The binder covers a mostly helical surface of a Halomonas protein, the tetratrico peptide repeat group 5 domain-containing protein, where hydrophobic side chains lie between charged ones. Nothing here is measured in a lab: structures and effects alike are computed.

Target sequence, possibly a single domain: MRISRTRQTQPKSRKPENIHSDKDIEGILILLIYSGRHEKAEPLFAEARRLLPGVNEDQLNRVAHRFASQLKANGIAW

Starting nanobody: QVQLQESGGGLVQPGGSLRLSCAASGSTSNIVAYGWYRQAPGKQRELVAAIVIIDVTDYADSVKGRFTISRDNAKNTVYLQMNSLKPEDTAVYYCTASLRGEIGPYWGQGTQVTVSS

Predicted starting complex, target first:
């Protein structure tokens, strides 16, 4: 008898094909920062997630940290 | 550096339509978002519409349903289709482009839109 597992382990992918690029995330963050609708970063990032379905959370966090100065300059508490 | 040139402004009757264009030149490969702002005399400049390169859009409440932002990636050009124009839409309209890694956007020189009988 052959114990067969139908488990398919795919090699770990650093960038799944339908994950958003850093550039796309940057564009969304710029759009939201300059909209003037947000006073706090958490609601801004919640909206970013809605606009970027399936966005990788670690990726979003890394990109967002590059905007810390812009968030402060636009009065958005983080 | 990026340069922006607006066109398509003018005088139009209430209820009319105009289409603004903004052509970007220079280091355009780094553009991540375009915007249209407007400023009436004595008023603060306000964001009217914005589009990111994945074609997600955002609009001021006062123009939703009447204005549409779009772009032609091959031409590095963004458009603002303005329908059902009202006198309160009278302003100088400015195109902006935001570049990857830069804090502030680049600004065009502006184009006048006047909605009047």
């Amino acid at each position: 008898m052959r114990i067969s597992r139908t488990r398919q382990t795919q090699p770990k992918s650093r960038k799944p094909e339908n994950i958003h690029s850093d550039k796309d995330i940057e564009g969304i963050l710029i759009l939201l920062i300059y909209s003037g609708r947000h006073e706090k970063a958490e609601p801004l990032f919640a909206e970013a997630r809605r606009l970027l379905p399936g966005v990788n959370e670690d990726q979003l966090n890394r990109v967002a940290h590059r905007f810390a100065s812009q968030l402060k300059a636009n009065g958005i508490a983080w | 550096q990026v340069q922006l040139q607006e066109s398509g402004g003018g005088l139009v009757q209430p209820g009319g339509s105009l289409r603004l264009s903004c052509a970007a030149s220079g280091s355009t490969s780094n553009i991540v978002a375009y915007g249209w702002y407007r400023q009436a005399p004595g008023k603060q400049r306000e964001l009217v519409a914005a589009i990111v390169i994945i074609d997600v859009t955002d609009y001021a409440d006062s123009v939703k349903g009447r204005f549409t932002i779009s772009r032609d990636n091959a031409k590095n050009t963004v458009y603002l289709q303005m329908n059902s124009l009202k006198p309160e839409d009278t302003a100088v309209y400015y195109c902006t482009a935001s570049l990857r890694g830069e804090i502030g956007p680049y600004w065009g020189q502006g184009t006048q839109v006047t909605v009047s009988s």

Numbering is sequential along each chain, with no antibody scheme. The binder's CDR1 meets target Lys23 and Gly27, its CDR2 covers Ile28 and Leu31, and its CDR3 reaches Glu26, Ile30, Tyr34 and Gln70. Replacements are always in the binder, and each design builds on the running best, initially this nanobody.

## Design 1

Q: Does N30E/S98L damage the interface?

A: Yes, predicted binding suffers. Binder Asn30 in CDR1 only grazes target Lys23, while Ser98 in CDR3 rests against Ile30. Glutamate could in principle pair with lysine, and leucine with isoleucine, but the variant has no reliable pose in which to check either.

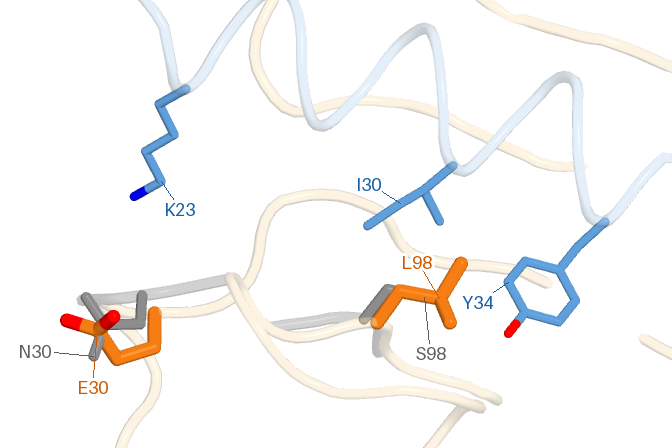
N30E/S98L near target Lys23, Ile30 and Tyr34, with old side chains gray, new ones orange and target residues blue. These views use one predicted model apiece and draw its polar contacts as dashes; some don't hold up in repeat predictions, and the text doesn't count them.

## Design 2

Q: Would S29F/I54L bind better or worse than the running best?

A: Worse, the prediction says. Binder Ser29 has a backbone hydrogen bond with target Lys23, and Ile54 in CDR2 lies against Asp24 and Ile28. Added bulk at 29 or shifted branching at 54 might disturb these, though the variant's placement is too uncertain to tell.

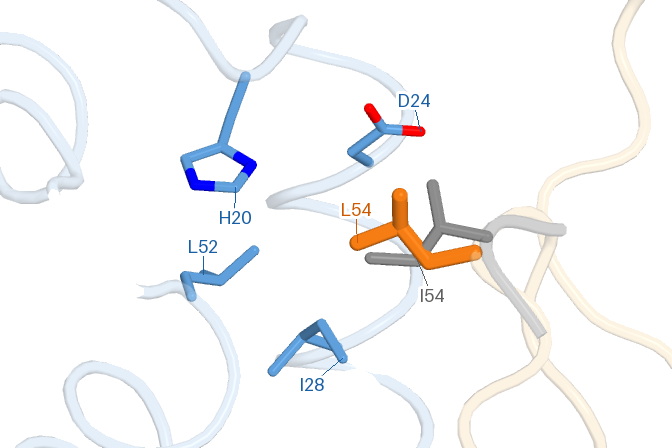
I54L near target Asp24 and Ile28.

## Design 3

Q: Suppose we could order S98L/I103L. Would it outperform the running best?

A: No, predicted binding drops. Binder Ile103 in CDR3 leans on target Gln70 and makes backbone hydrogen bonds with it and Tyr34. No dependable pose emerges. Leu98 has now appeared in two weaker designs, suggesting a poor fit beside target Ile30, though it is never tested alone.

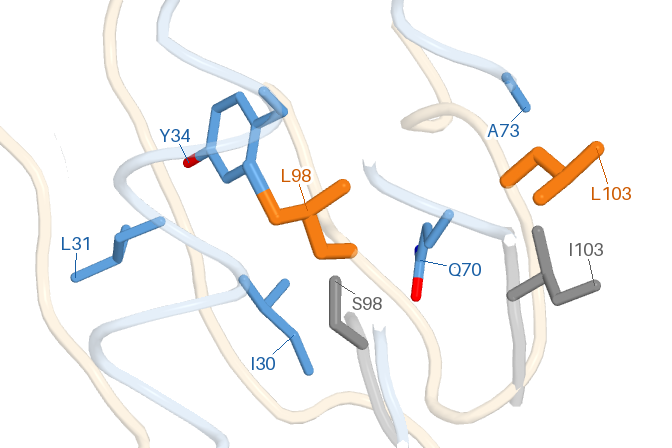
S98L/I103L near target Ile30, Tyr34 and Gln70.

## Design 4

Q: What is the expected affinity change for V32Y/I53T?

A: A decrease. Binder Val32 sits against target Lys23 and Gly27, and Ile53 also touches Lys23. Glycine lets a neighbour approach the helix closely, so tyrosine may be too large, while threonine offers lysine less hydrophobic surface. Without a trustworthy pose, both remain guesses.

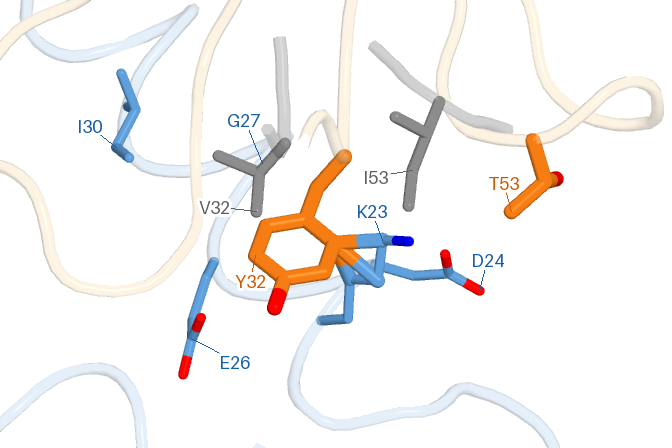
V32Y/I53T near target Lys23 and Gly27.

## Design 5

Q: Which binds more tightly, I31L/I54L or the running best?

A: The running best, by prediction. Binder Ile31 hardly reaches target Lys23, whereas Ile54 contacts Asp24 and Ile28. The variant cannot be placed with confidence. A second loss involving Leu54 hints that shape matters there, since leucine and isoleucine are the same size.

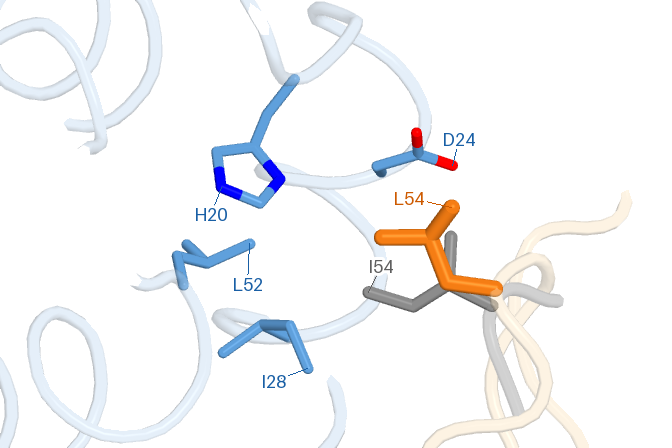
I54L near target Asp24 and Ile28.

## Design 6

Q: Does V32Y/A33Q hurt binding?

A: Yes, predicted binding falls sharply. Binder Val32 contacts target Lys23 and Gly27, and Ala33 just brushes Gly27. Enlarging both may hold CDR1 away from the helix, although there is no convincing pose to confirm it.

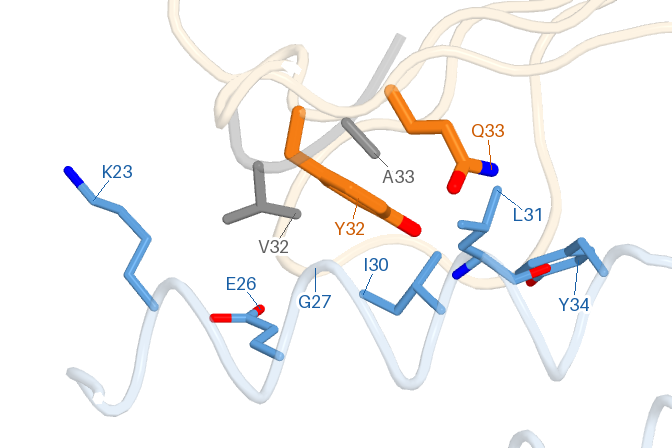
V32Y/A33Q near target Lys23, Gly27 and Ile30.

## Design 7

Q: Is the interface harmed by L99Y/G104E?

A: No, predicted binding holds about level. In CDR3, Tyr99 skims target Ile30 just as Leu99 does, and Glu104 gives up glycine's faint touch on Tyr34. Both positions appear peripheral. With nothing gained, neither replacement is kept.

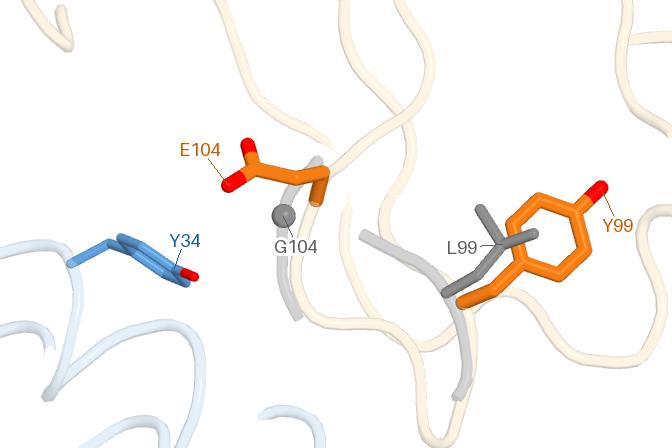
L99Y/G104E near target Tyr34.

## Design 8

Q: Would V52Y/G101F bind better or worse than the running best?

A: Far worse, as modelled. Binder Val52 in CDR2 nestles among target Gly27, Ile28 and Leu31, while Gly101 in CDR3 scarcely meets Glu26. The variant finds no reliable pose. Crowding at the enclosed position 52 is plausible, but Phe101's share is unknown.

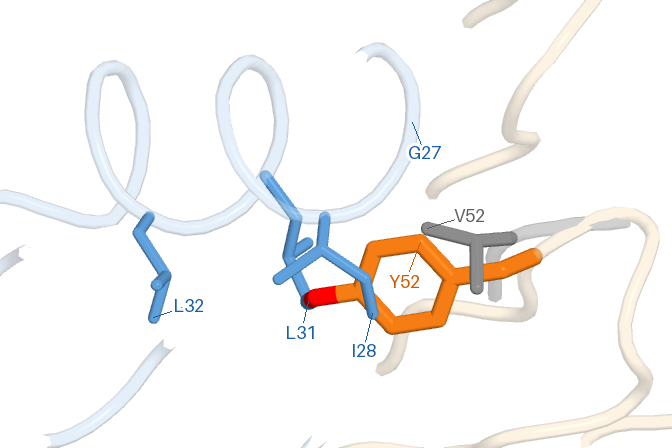
V52Y near target Gly27, Ile28 and Leu31.

## Design 9

Q: If we ordered I54Y/R100N, should we expect better or worse binding?

A: Worse; predicted binding declines. Binder Arg100 in CDR3 forms a salt bridge with target Glu26, despite the like charge of Arg66 nearby. Neutral asparagine cannot supply that bridge, and tyrosine puts a ring where Ile54 meets Asp24 and Ile28. An uncertain pose leaves the cause open.

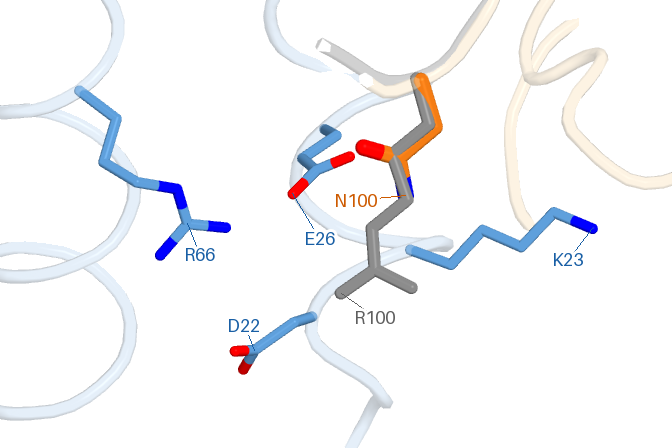
R100N near target Glu26 and Arg66, with the variant laid onto the earlier design's pose.

## Design 10

Q: What affinity change is expected for S98N/G101Y?

A: A large increase. Binder Asn98 keeps serine's contact with target Ile30. Where Gly101 only brushes Glu26, tyrosine lies against Arg66, and aromatic rings generally suit arginine's flat, charged end. That may contribute, though the two replacements cannot be separated. Binder Ile103 loses its backbone hydrogen bond with Gln70. Both replacements carry forward into the new running best.

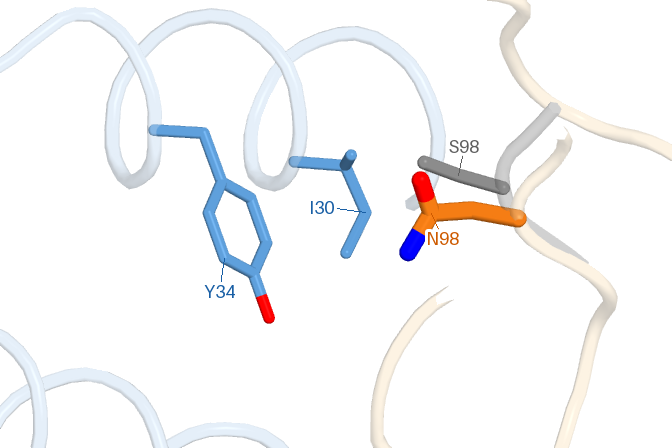
S98N near target Ile30 and Tyr34.

## Design 11

Q: Between D58T/R100W and the running best, which binds more tightly?

A: The running best, by a wide predicted margin. Two salt bridges vanish: binder Asp58 in CDR2 with target Arg37, and Arg100 with Glu26. Thr58 still touches Leu31, and Trp100 lies against Asp22 and Lys23. Binder Leu47 gains contact with target Ser35, and binder Tyr59 and Asp61 bond with Arg37, apparently without making up the loss.

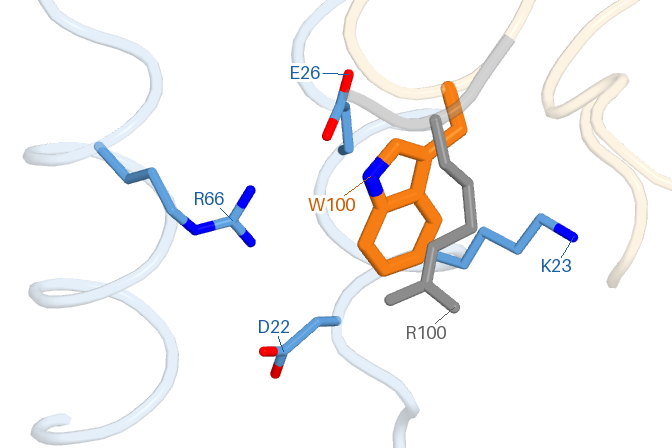
R100W near target Asp22, Lys23 and Glu26.

## Design 12

Q: Is T57L/Y101M harmful to binding?

A: Yes, the predicted loss is large. Binder position 57 in CDR2 only grazes target Leu31 either way, and Met101 contacts Arg66 as tyrosine does. The contacts do not explain the drop. Methionine may substitute poorly for a ring, or position 57 may need threonine.

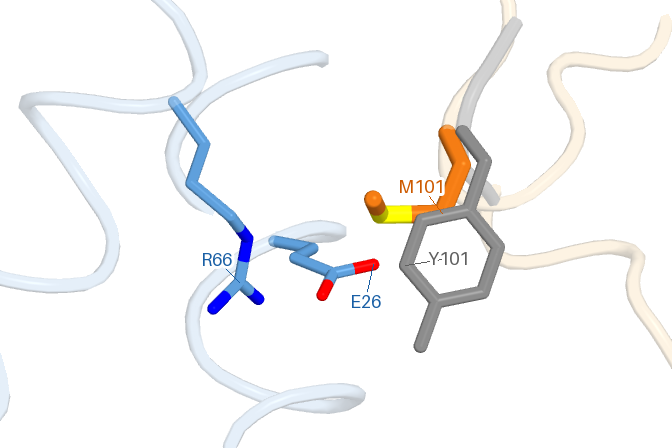
Y101M near target Glu26 and Arg66, with the old binder laid onto the new pose.

## Design 13

Q: Does I53D/R100N weaken the interface?

A: Yes, predicted binding suffers badly. Binder Asp53 trades isoleucine's packing on target Lys23 for a salt bridge, but also approaches the negative Asp24. Asn100 loses arginine's contact with Lys23 and its bridge to Glu26. The new charge pair seems unable to offset these costs.

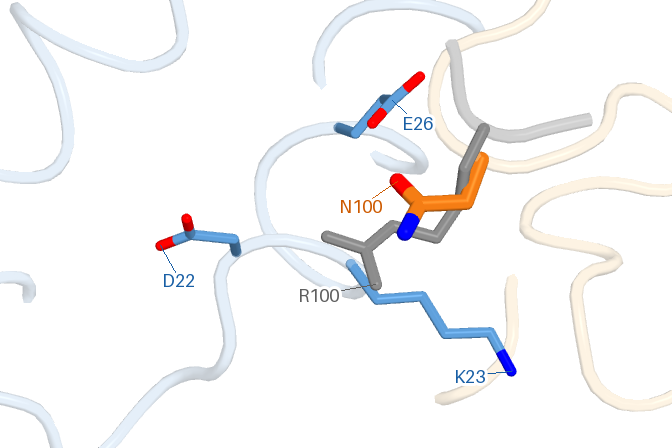
R100N near target Asp22, Lys23 and Glu26.

## Design 14

Q: How would T57F/E102H bind relative to the running best?

A: Much worse, by prediction. Binder Phe57 loses threonine's slight touch on target Leu31, and His102 in CDR3, like Glu102 in the running best, hardly reaches Gln70. Such small differences leave the loss unexplained, although both designs replacing Thr57 fare poorly.

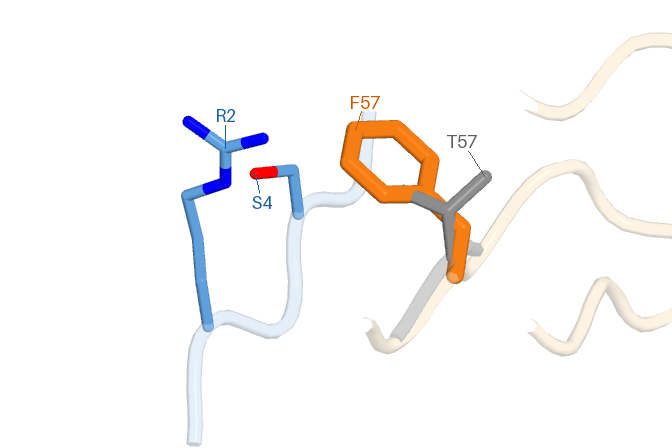
T57F near target Arg2 and Ser4, with the old binder laid onto the new pose.

## Design 15

Q: Say we order I31F/E102T. Will it bind better or worse?

A: Worse; predicted binding drops steeply. Binder Phe31 remains as marginal to target Lys23 as isoleucine, and Thr102 actually gains a backbone hydrogen bond with Gln70. The contacts offer no reason for the decline: an extra bond does not guarantee a better design.

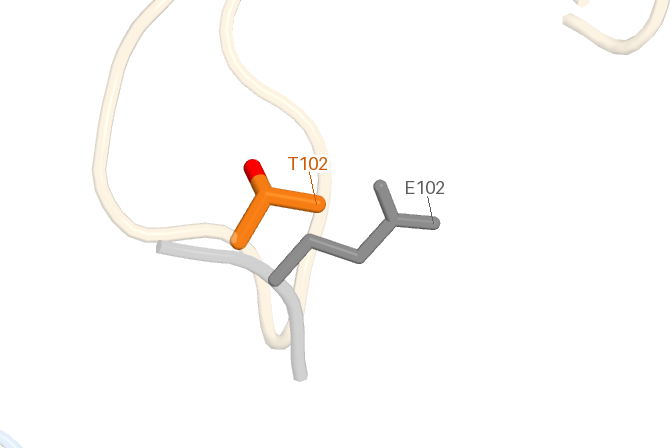
E102T, with no target residue close enough to draw.

## Design 16

Q: What should V52L/R100I do to predicted affinity?

A: Lower it greatly. Leucine is longer than binder Val52, which fits against target Gly27, Ile28 and Leu31, and isoleucine cannot reproduce Arg100's bridge to Glu26. No credible pose results. Crowding and lost charge both fit the earlier designs.

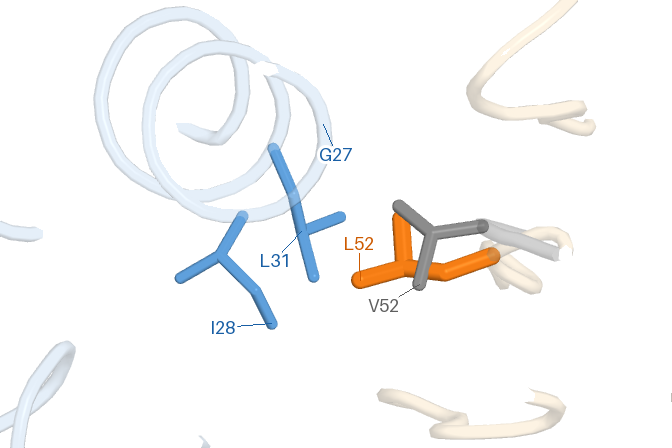
V52L near target Gly27, Ile28 and Leu31.

## Design 17

Q: Which is the tighter binder, V52T/E102L or the running best?

A: V52T/E102L, in the prediction. Binder Thr52, shaped much like valine, retains target Gly27, Ile28 and Leu31. Leu102 packs against Phe67 and Gln70, plausibly adding hydrophobic contact that glutamate lacks. Binder Val32 now touches target Glu26, and Tyr101 makes a backbone hydrogen bond with it, while Ile103 stops packing against Gln70. Neither replacement can claim sole credit, and both are kept.

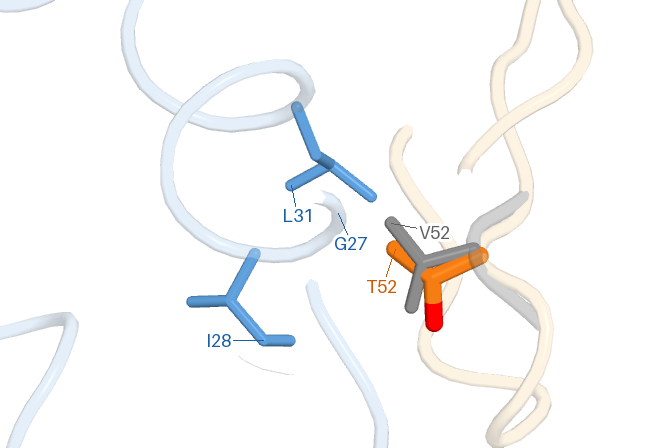
V52T near target Gly27, Ile28 and Leu31, with the old binder laid onto the new pose.

## The overall best

Design 17, carrying V52T/S98N/G101Y/E102L, is the overall best. It has a confidently modelled interface and is predicted to bind far better than the start.

Final sequence: QVQLQESGGGLVQPGGSLRLSCAASGSTSNIVAYGWYRQAPGKQRELVAAITIIDVTDYADSVKGRFTISRDNAKNTVYLQMNSLKPEDTAVYYCTANLRYLIGPYWGQGTQVTVSS

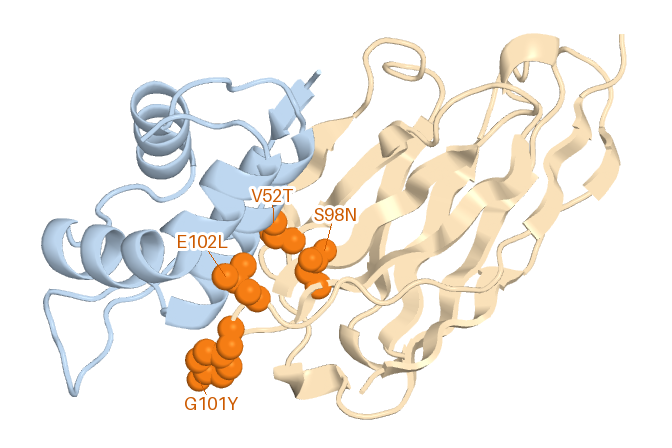
The final complex, target pale blue and binder pale orange, with side chains that differ from the start as orange spheres.

## What this target wants

Because every design changes two positions, these preferences are inferences. Against target Gly27, Ile28 and Leu31, the predictions favor compact side chains: binder Val32, Ala50, and threonine or valine at 52. Binder Ile53, Ile54 and Val56 extend the hydrophobic cover to target Lys23, Ile28 and Leu51, while Ser29 supplies a backbone hydrogen bond to Lys23.

They also favor two charge pairs, binder Asp58 with target Arg37 and binder Arg100 with target Glu26. Every design replacing Arg100 fares worse. Elsewhere in CDR3, they favor a small polar residue at 98 beside target Ile30, tyrosine at 101 near Glu26 and Arg66, and leucine at 102 against Phe67 and Gln70.

The predictions argue against enlarging binder positions 32 or 52, putting leucine at 54 or 98, or placing an acid at 53 beside target Asp24. Even binder Ile31 and Thr57, which make little contact, look best left alone.